The target was a peptidylprolyl isomerase from Aspergillaceae, possibly a single domain of the full protein. Enzymes of this class interconvert the cis and trans forms of peptide bonds preceding proline.

Target sequence: MGVTKQTISPGNGTDFPNPGSMCAIDYTGALYDPSRADNHFMGKEFDSSRSRGPLEVNIGIGKVIKGWDQGVLQMSLGERAILTISSDSAYGQRGFAGLIPAHSDLVFDCHLVSIDGKSI

Starting design, an 89-residue minibinder: DVEDRSFDVQIKNLLEIVEIIQEEIDAYKNGTEVENYPHAPFLTSSVKMYAKLARKKIKSKKQKKELKKALKEAKKLLKELKKLEKEHQ

In silico complex, binder last:
Amino acid sequence: MGVTKQTISPGNGTDFPNPGSMCAIDYTGALYDPSRADNHFMGKEFDSSRSRGPLEVNIGIGKVIKGWDQGVLQMSLGERAILTISSDSAYGQRGFAGLIPAHSDLVFDCHLVSIDGKSI
Amino acid sequence: DVEDRSFDVQIKNLLEIVEIIQEEIDAYKNGTEVENYPHAPFLTSSVKMYAKLARKKIKSKKQKKELKKALKEAKKLLKELKKLEKEHQ
Repeated sequence: MGVTKQTISPGNGTDFPNPGSMCAIDYTGALYDPSRADNHFMGKEFDSSRSRGPLEVNIGIGKVIKGWDQGVLQMSLGERAILTISSDSAYGQRGFAGLIPAHSDLVFDCHLVSIDGKSI
Repeated sequence: DVEDRSFDVQIKNLLEIVEIIQEEIDAYKNGTEVENYPHAPFLTSSVKMYAKLARKKIKSKKQKKELKKALKEAKKLLKELKKLEKEHQ
């Protein structure tokens, strides 16, 4: 069903990305696990930005999975949110090379650090 | 888990990543989007992980040659992809 966003820590409520905005995002991505309600349904981690620093990427123009394009456009500067993303808005029936199985729903803990160079 | 998998599974996964990298390169060169395989920011780390895991499971000269060939191709394509990404900033 696309993406749902659950705000953990609010952003400034005024600065939102536009399609094409260069955003810096700290994140942890995990497989959806219905038994992990204690951790926002985050199961096995497949990626995080910890070792590389915030990911800098254009949002809203198809450079990331659809769920990120849709979810990050709804985040304001400084916001931390959980994005729960259906497989059709992620890596679909193909998955990703043994790290993300076919038809996997995903959960991302995201922090929107900057929009077009502006940070809090 | 991932570490428990055989050489054949590790090399298969590495070769799938090589295909993904090639598809992204082709999309840049053709001016098209990669509709069936969205960009994954962990391509380089995945190549390194699977190469390491496959190396631990080598049991023959044939497997060693298979890994060497796959890793050489992956590194070549990653270098080309990084160049194209910089050109399309």

The site on the target consisted mostly of loops and strands. Its hydrophobic surface included F46, L55, V64, I65 and a loop carrying Y91, F96, A97 and L99, with charges supplied by D47, R52, K63, K66 and R94. The binder approached it mainly with helix 1, helix 2 and the loop connecting them.

Every structure and effect described here was computed, and none was measured. Each mutant was built on and compared with the baseline, the best design up to that point.

## Mutant 1: I17L

Consider I17L, which left predicted binding about where it was. In binder helix 1, I17 lay against target F96 and A97, and leucine, a hydrophobic residue of the same size, kept both contacts. The starting design remained the baseline.

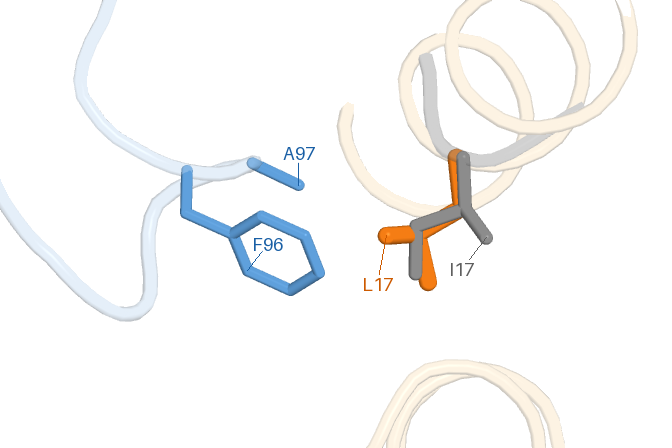
Binder edit I17L beside target F96 and A97, with the old side chain in gray, the new one in orange and target residues in blue. The close-ups each come from a single predicted structure, whose polar contacts are dashed; the text follows the consensus of the predictions, so the two can differ.

## Mutant 2: I17L+F42H

The interface after I17L+F42H was predicted to be far less stable. Binder F42, in helix 2, had nestled among target F46, D47, F96 and L99, but the mutant could not be placed reliably. Since I17L alone had been neutral, the likely cause was histidine, whose smaller, polar ring would suit these largely hydrophobic surroundings poorly. Neither edit was kept.

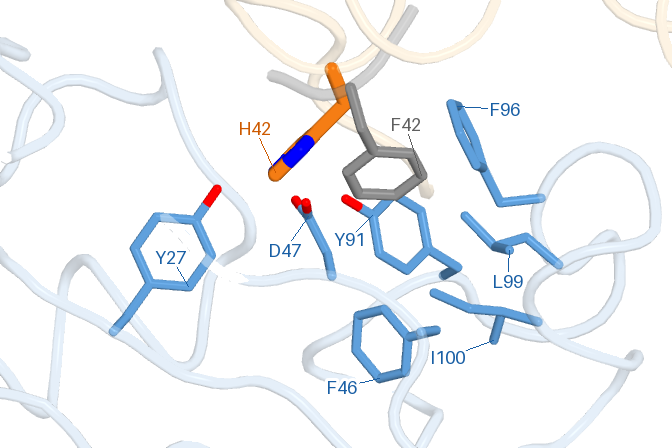
Binder edit F42H among target Y27, F46, D47, Y91, F96, L99 and I100.

## Mutant 3: F42N

Once F42N was introduced, the binder was predicted to hold the target far more loosely. Asparagine made a backbone hydrogen bond to target D47 and leaned on target R52, but gave up the ring's contacts with target F46, F96 and L99. Binder R5 also lost its hydrogen bond to the backbone of target G98. Polar contacts apparently could not replace aromatic packing, and F42 stayed.

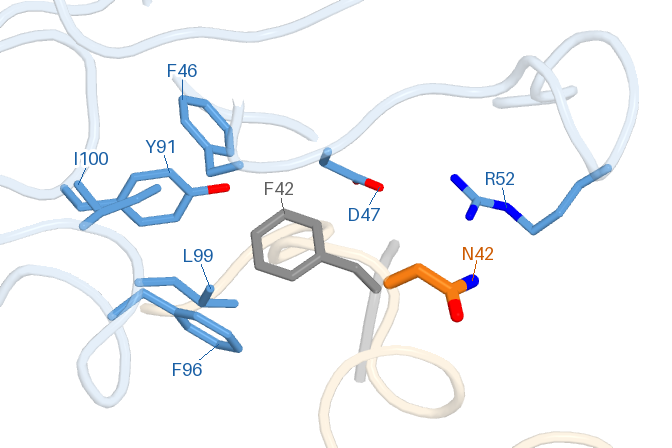
Binder edit F42N with target residues including F46, D47, R52, F96 and L99.

## Mutant 4: S45T

The binder bearing S45T outperformed the baseline in predicted binding. In binder helix 2, serine had only grazed target R52, whereas threonine hydrogen-bonded to it, perhaps because the added methyl helped orient the hydroxyl. In the connecting loop, binder N36 gained contact with target I65 and hydrogen bonds to the backbone of target K66 and A90, while binder A40 left target Y91 and F96. This mutant became the baseline.

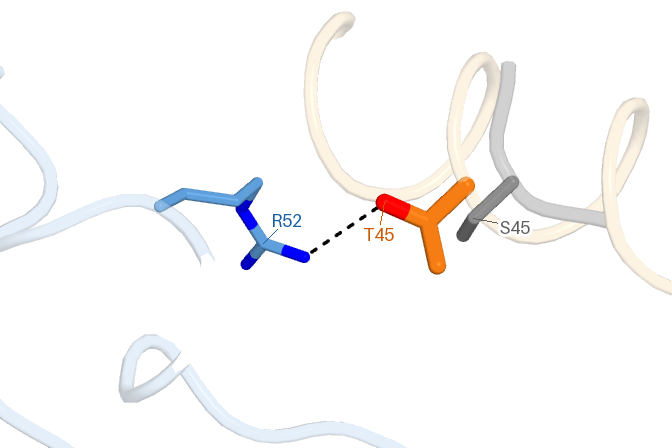
Binder edit S45T next to target R52.

## Mutant 5: I17L

In terms of predicted binding, I17L on the T45 background made the binder far inferior to the baseline. Leucine again touched target F96 and A97, so its own contacts did not explain the drop. Binder N36, however, lost its new contacts with target I65, K66 and A90. A previously neutral change of shape may have disturbed a loop arrangement that the starting design lacked. The edit was dropped.

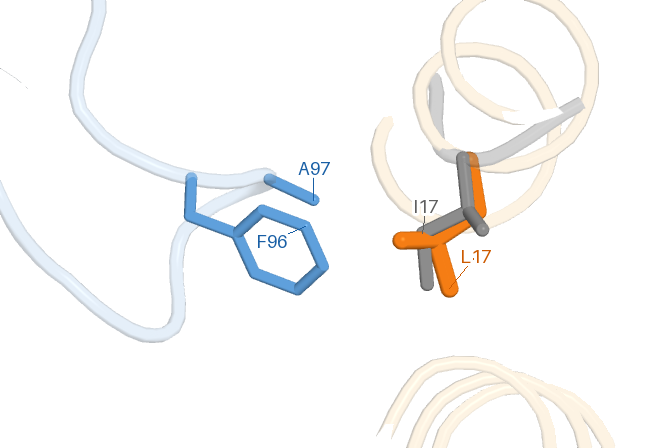
Binder edit I17L against target F96 and A97.

## Mutant 6: N36E+H88Y

Consider N36E+H88Y, which sharply worsened predicted binding and left the binder's placement uncertain. Binder N36 had hydrogen-bonded to the backbone of target K66 and A90, and binder H88, in helix 3, had made a backbone hydrogen bond to target K63. Glutamate is longer than asparagine and lacks its amide donor, which could have mattered, but the bulkier tyrosine could also have contributed. The baseline was unchanged.

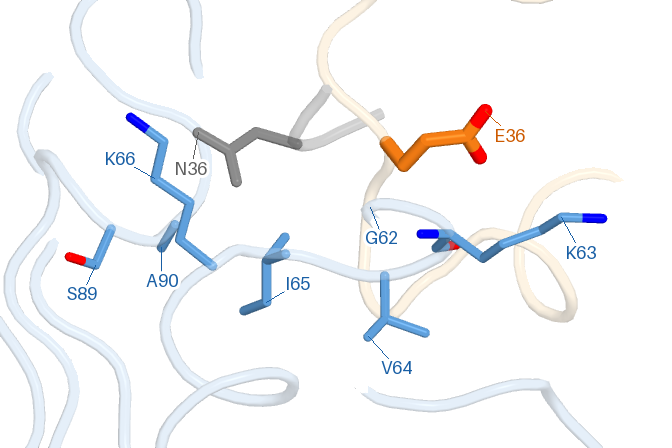
Binder edit N36E, laid onto the earlier design's pose, near target residues including I65, K66 and A90.

## Mutant 7: R5H+F42Y

The modelled interface after R5H+F42Y was far less stable, and no dependable arrangement emerged. In the baseline, R5 in the binder's N-terminal loop bonded to the backbone of target G98, and binder F42 sat against target F46, D47, F96, L99 and I100. Burying a tyrosine hydroxyl there may have been costly, and histidine may have lacked arginine's reach. Both edits were discarded.

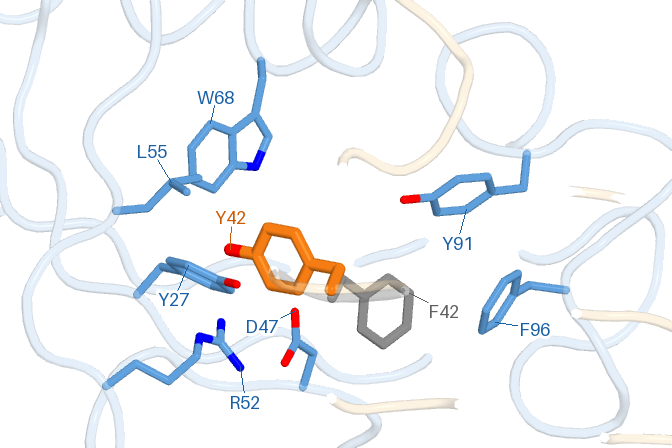
Binder edit F42Y, superimposed on the earlier design's pose, with target Y27, D47, R52, L55, W68, Y91 and F96.

## Mutant 8: R5N+P41Q

Once R5N+P41Q was introduced, the binder was expected to bind far more loosely, and its position could not be settled. Besides shortening the binder side chain that had reached target G98, the pair removed a proline that rested on target R52 and L55. That rigid ring may have helped shape the start of binder helix 2, though the two effects could not be separated. The baseline stood.

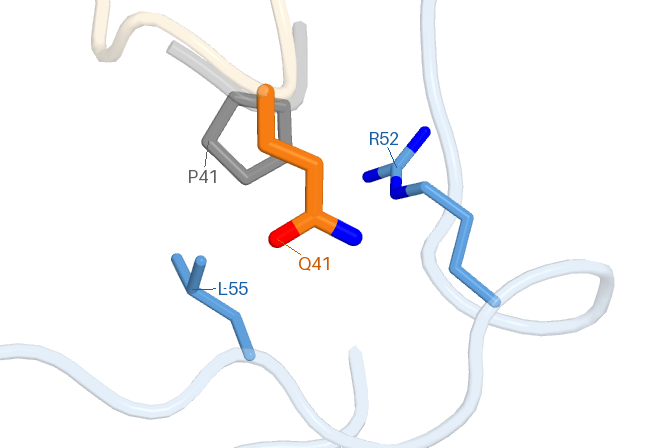
Binder edit P41Q, overlaid on the earlier design's pose, beside target R52 and L55.

## Mutant 9: V2I+F42W

The binder bearing V2I+F42W fell far below the baseline in predicted binding, with no trustworthy model of its contacts. V2, near the binder's N-terminus, had only brushed target K44 and L99, whereas binder F42 was surrounded by target residues. An oversized tryptophan ring therefore seemed the likelier problem, although it was not tested alone. Neither edit was retained.

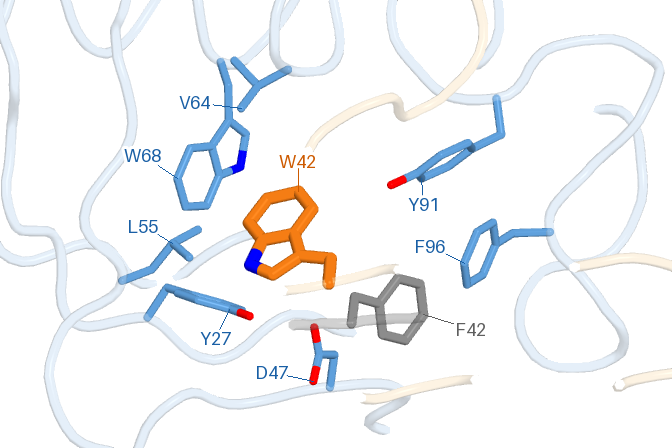
Binder edit F42W among target Y27, D47, L55, V64, W68, Y91 and F96.

## Mutant 10: I20L+F42W

For computed binding, I20L+F42W made the binder far inferior to the baseline. Binder I20, in helix 1, had lain against target R94 and F96, and the new complex was too uncertain to show what leucine did. Another large loss involving tryptophan strengthened the inference that binder position 42 needed phenylalanine's size and shape, without clearing I20L. The pair was dropped.

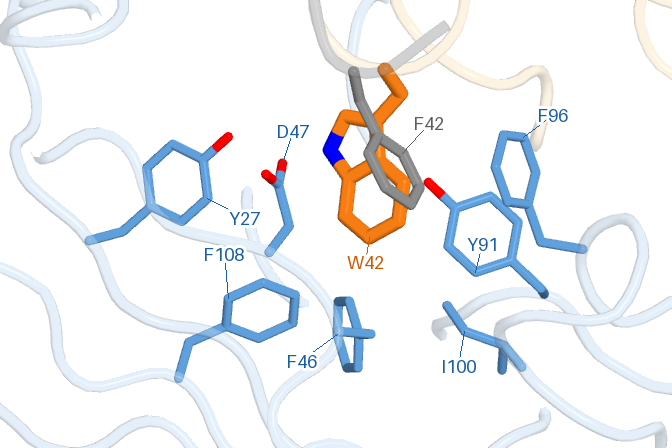
Binder edit F42W with target Y27, F46, D47, Y91, F96, I100 and F108.

## Mutant 11: E35D+P41L

Consider E35D+P41L, which greatly weakened predicted binding. At binder loop position 35, aspartate preserved the salt bridge to target K66. At binder position 41, leucine lost proline's contact with target R52 and only skimmed target L55. Hydrogen bonds from binder E16 to the backbone of target A97 and from binder Y37 to target R94 also disappeared. The contacts pointed toward the missing proline, without proving it responsible. The baseline was kept.

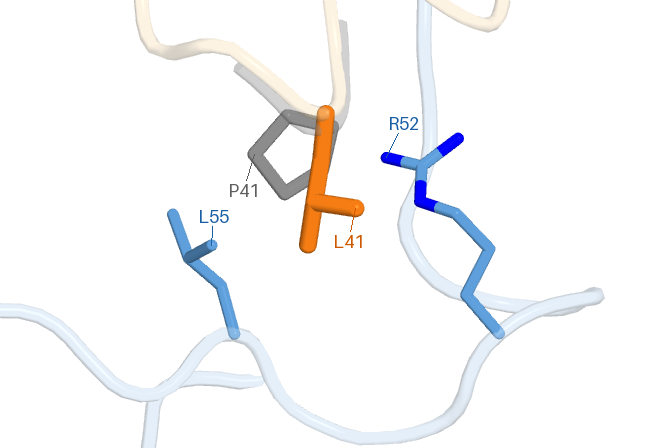
Binder edit P41L beside target R52 and L55.

## Mutant 12: E23F+L43Y

The interface after E23F+L43Y was computed to be far less stable. Binder E23, in helix 1, had formed a salt bridge with target R94, while phenylalanine could only lie against it. In binder helix 2, Y43 touched target F96 as leucine had, and binder Y37 lost its hydrogen bond to target R94. Removing that arginine's polar partners was one plausible cost, and crowding by tyrosine another. Neither edit went forward.

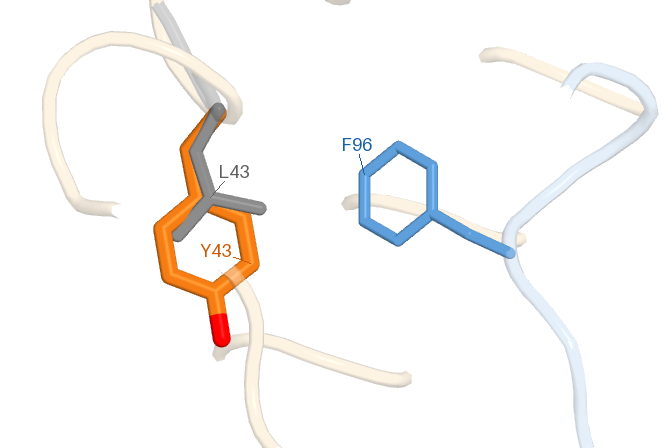
Binder edit L43Y next to target F96.

## Mutant 13: H39K+T45I

With H39K+T45I in place, the binder was predicted to bind far more weakly and had no well-defined position. Binder loop residue H39 had hydrogen-bonded to target Y27 and touched target L55, while binder T45 had bonded to target R52. Isoleucine lacks threonine's hydroxyl, and flexible, charged lysine is a poor mimic of a histidine ring, so either could have hurt. Both were discarded.

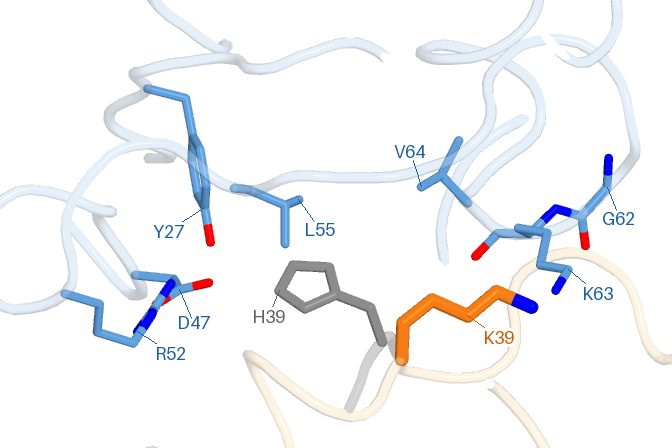
Binder edit H39K, laid onto the earlier design's pose, near target residues including Y27, D47, R52 and L55.

## Mutant 14: R5A+T45S

The binder bearing R5A+T45S underperformed the baseline by a wide predicted margin. Alanine lost the hydrogen bond to the backbone of target G98, and serine made only glancing contact with target D47 and R52. Binder N36 also let go of target I65 and its bond to target K66. This was consistent with undoing the gain from S45T, although the share due to R5A was unknown. R5 and T45 stayed.

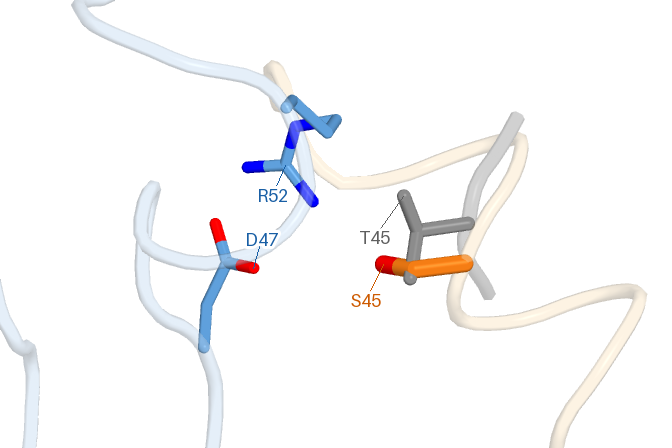
Binder edit T45S beside target D47 and R52.

## Mutant 15: I17V+V34K

In terms of predicted binding, I17V+V34K left the binder inferior to the baseline. The smaller valine at binder position 17 kept target F96 but no longer reached target A97. Binder loop residue V34 had grazed target G62, and lysine found no lasting partner. Binder P38, H39 and A40 gained contacts around target I65 and Y91, which apparently did not offset the thinner packing or the loss of binder N36's contacts. The baseline was unchanged.

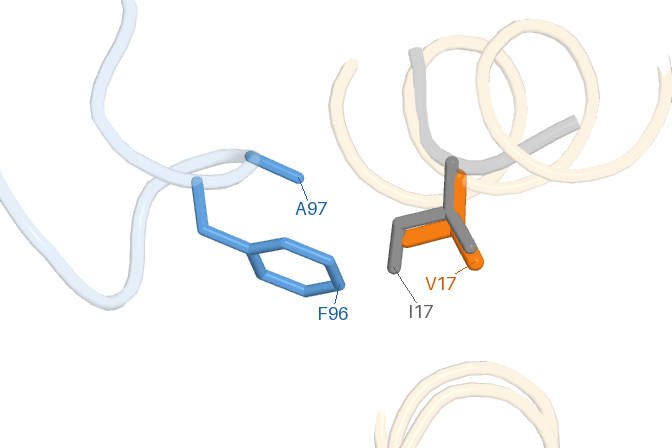
Binder edit I17V near target F96 and A97.

## Mutant 16: D4E+S46T

Consider D4E+S46T, which improved predicted binding. Position 4, in the binder's N-terminal loop, had no persistent target contact with either acid. In binder helix 2, both serine and threonine at position 46 rested on target F96. An extra methyl might have fitted that ring more snugly, but the contacts did not explain the gain, and binder Y37 even lost its hydrogen bond to target R94. Both edits joined S45T in the baseline.

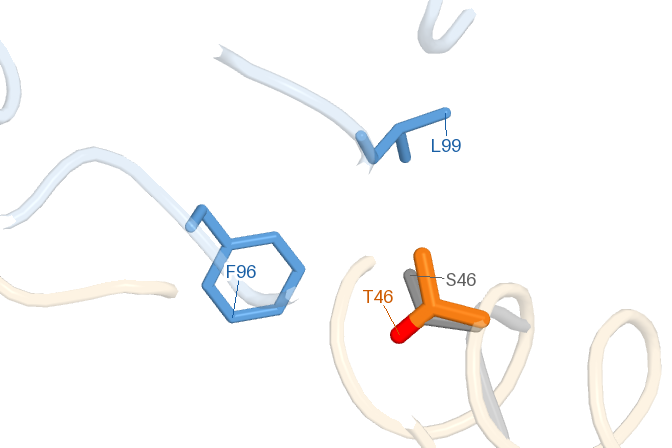
Binder edit S46T with target F96 and L99.

## Mutant 17: E19K+N36I

The interface after E19K+N36I was predicted to be more stable. Binder position 19, in helix 1, made no steady contact before or after. I36 traded asparagine's contacts with target I65, K66 and A90 for a backbone-to-backbone hydrogen bond with target G62, and binder Y37 settled against target V64, I65 and Y91. Binder E16 lost its hydrogen bond to target A97, and binder P41 left target L55. The loop's new hydrophobic packing may have outweighed these losses, though the charge reversal could also have helped. Both edits were carried forward.

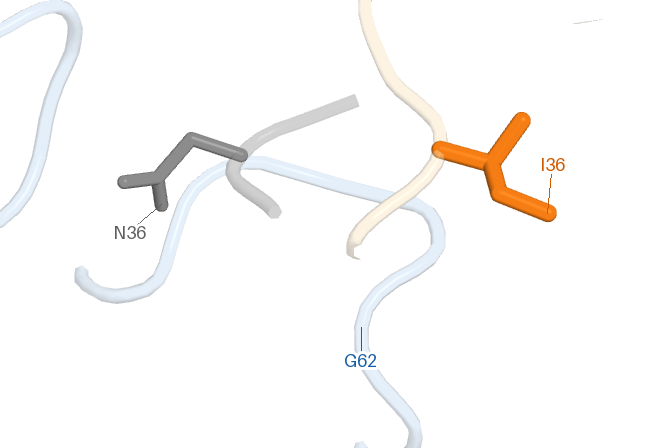
Binder edit N36I beside target G62, with the old binder laid onto the new pose.

## The resulting design

The best design carried D4E+E19K+N36I+S45T+S46T. Its predicted binding was far better than that of the starting design, and its interface was modelled with confidence.

Final sequence: DVEERSFDVQIKNLLEIVKIIQEEIDAYKNGTEVEIYPHAPFLTTTVKMYAKLARKKIKSKKQKKELKKALKEAKKLLKELKKLEKEHQ

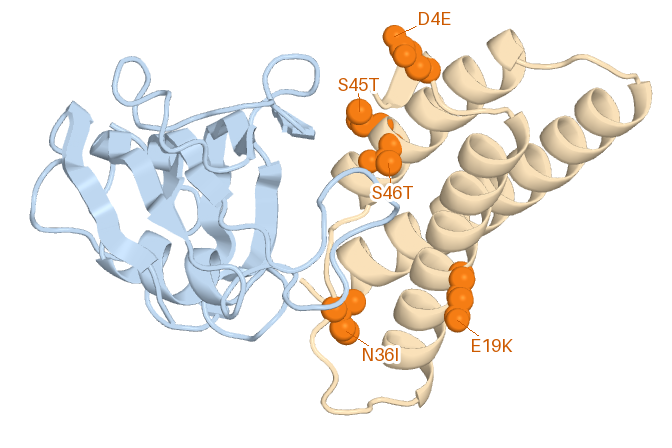
The whole final complex, with the target in pale blue, the binder in pale orange and side chains that differ from the start as orange spheres.

## What the target favored

The predictions favored phenylalanine at binder position 42, set against target F46, D47, F96 and L99, with binder I17, I20, P38, L43 and T46 also gathered around target F96. Around this hydrophobic center, the best design had matched polar partners: binder T45 for target R52, binder H39 for target Y27, and binder E23 and E35 for target R94 and K66. Binder R5 and Y50 bonded to the backbone of the target's A97 to L99 stretch. In the connecting loop, binder I36 met target G62 through its backbone while binder Y37 covered target V64, I65 and Y91. Among the retained edits, only S45T was shown to help on its own.

The predictions disfavored every mutant that replaced binder F42, whether with a smaller polar residue or a larger aromatic one, and also those replacing R5, E23, H39 or P41, although these four were only changed alongside other edits. They favored keeping isoleucine at binder position 17, where leucine was neutral on one background and very costly on the next.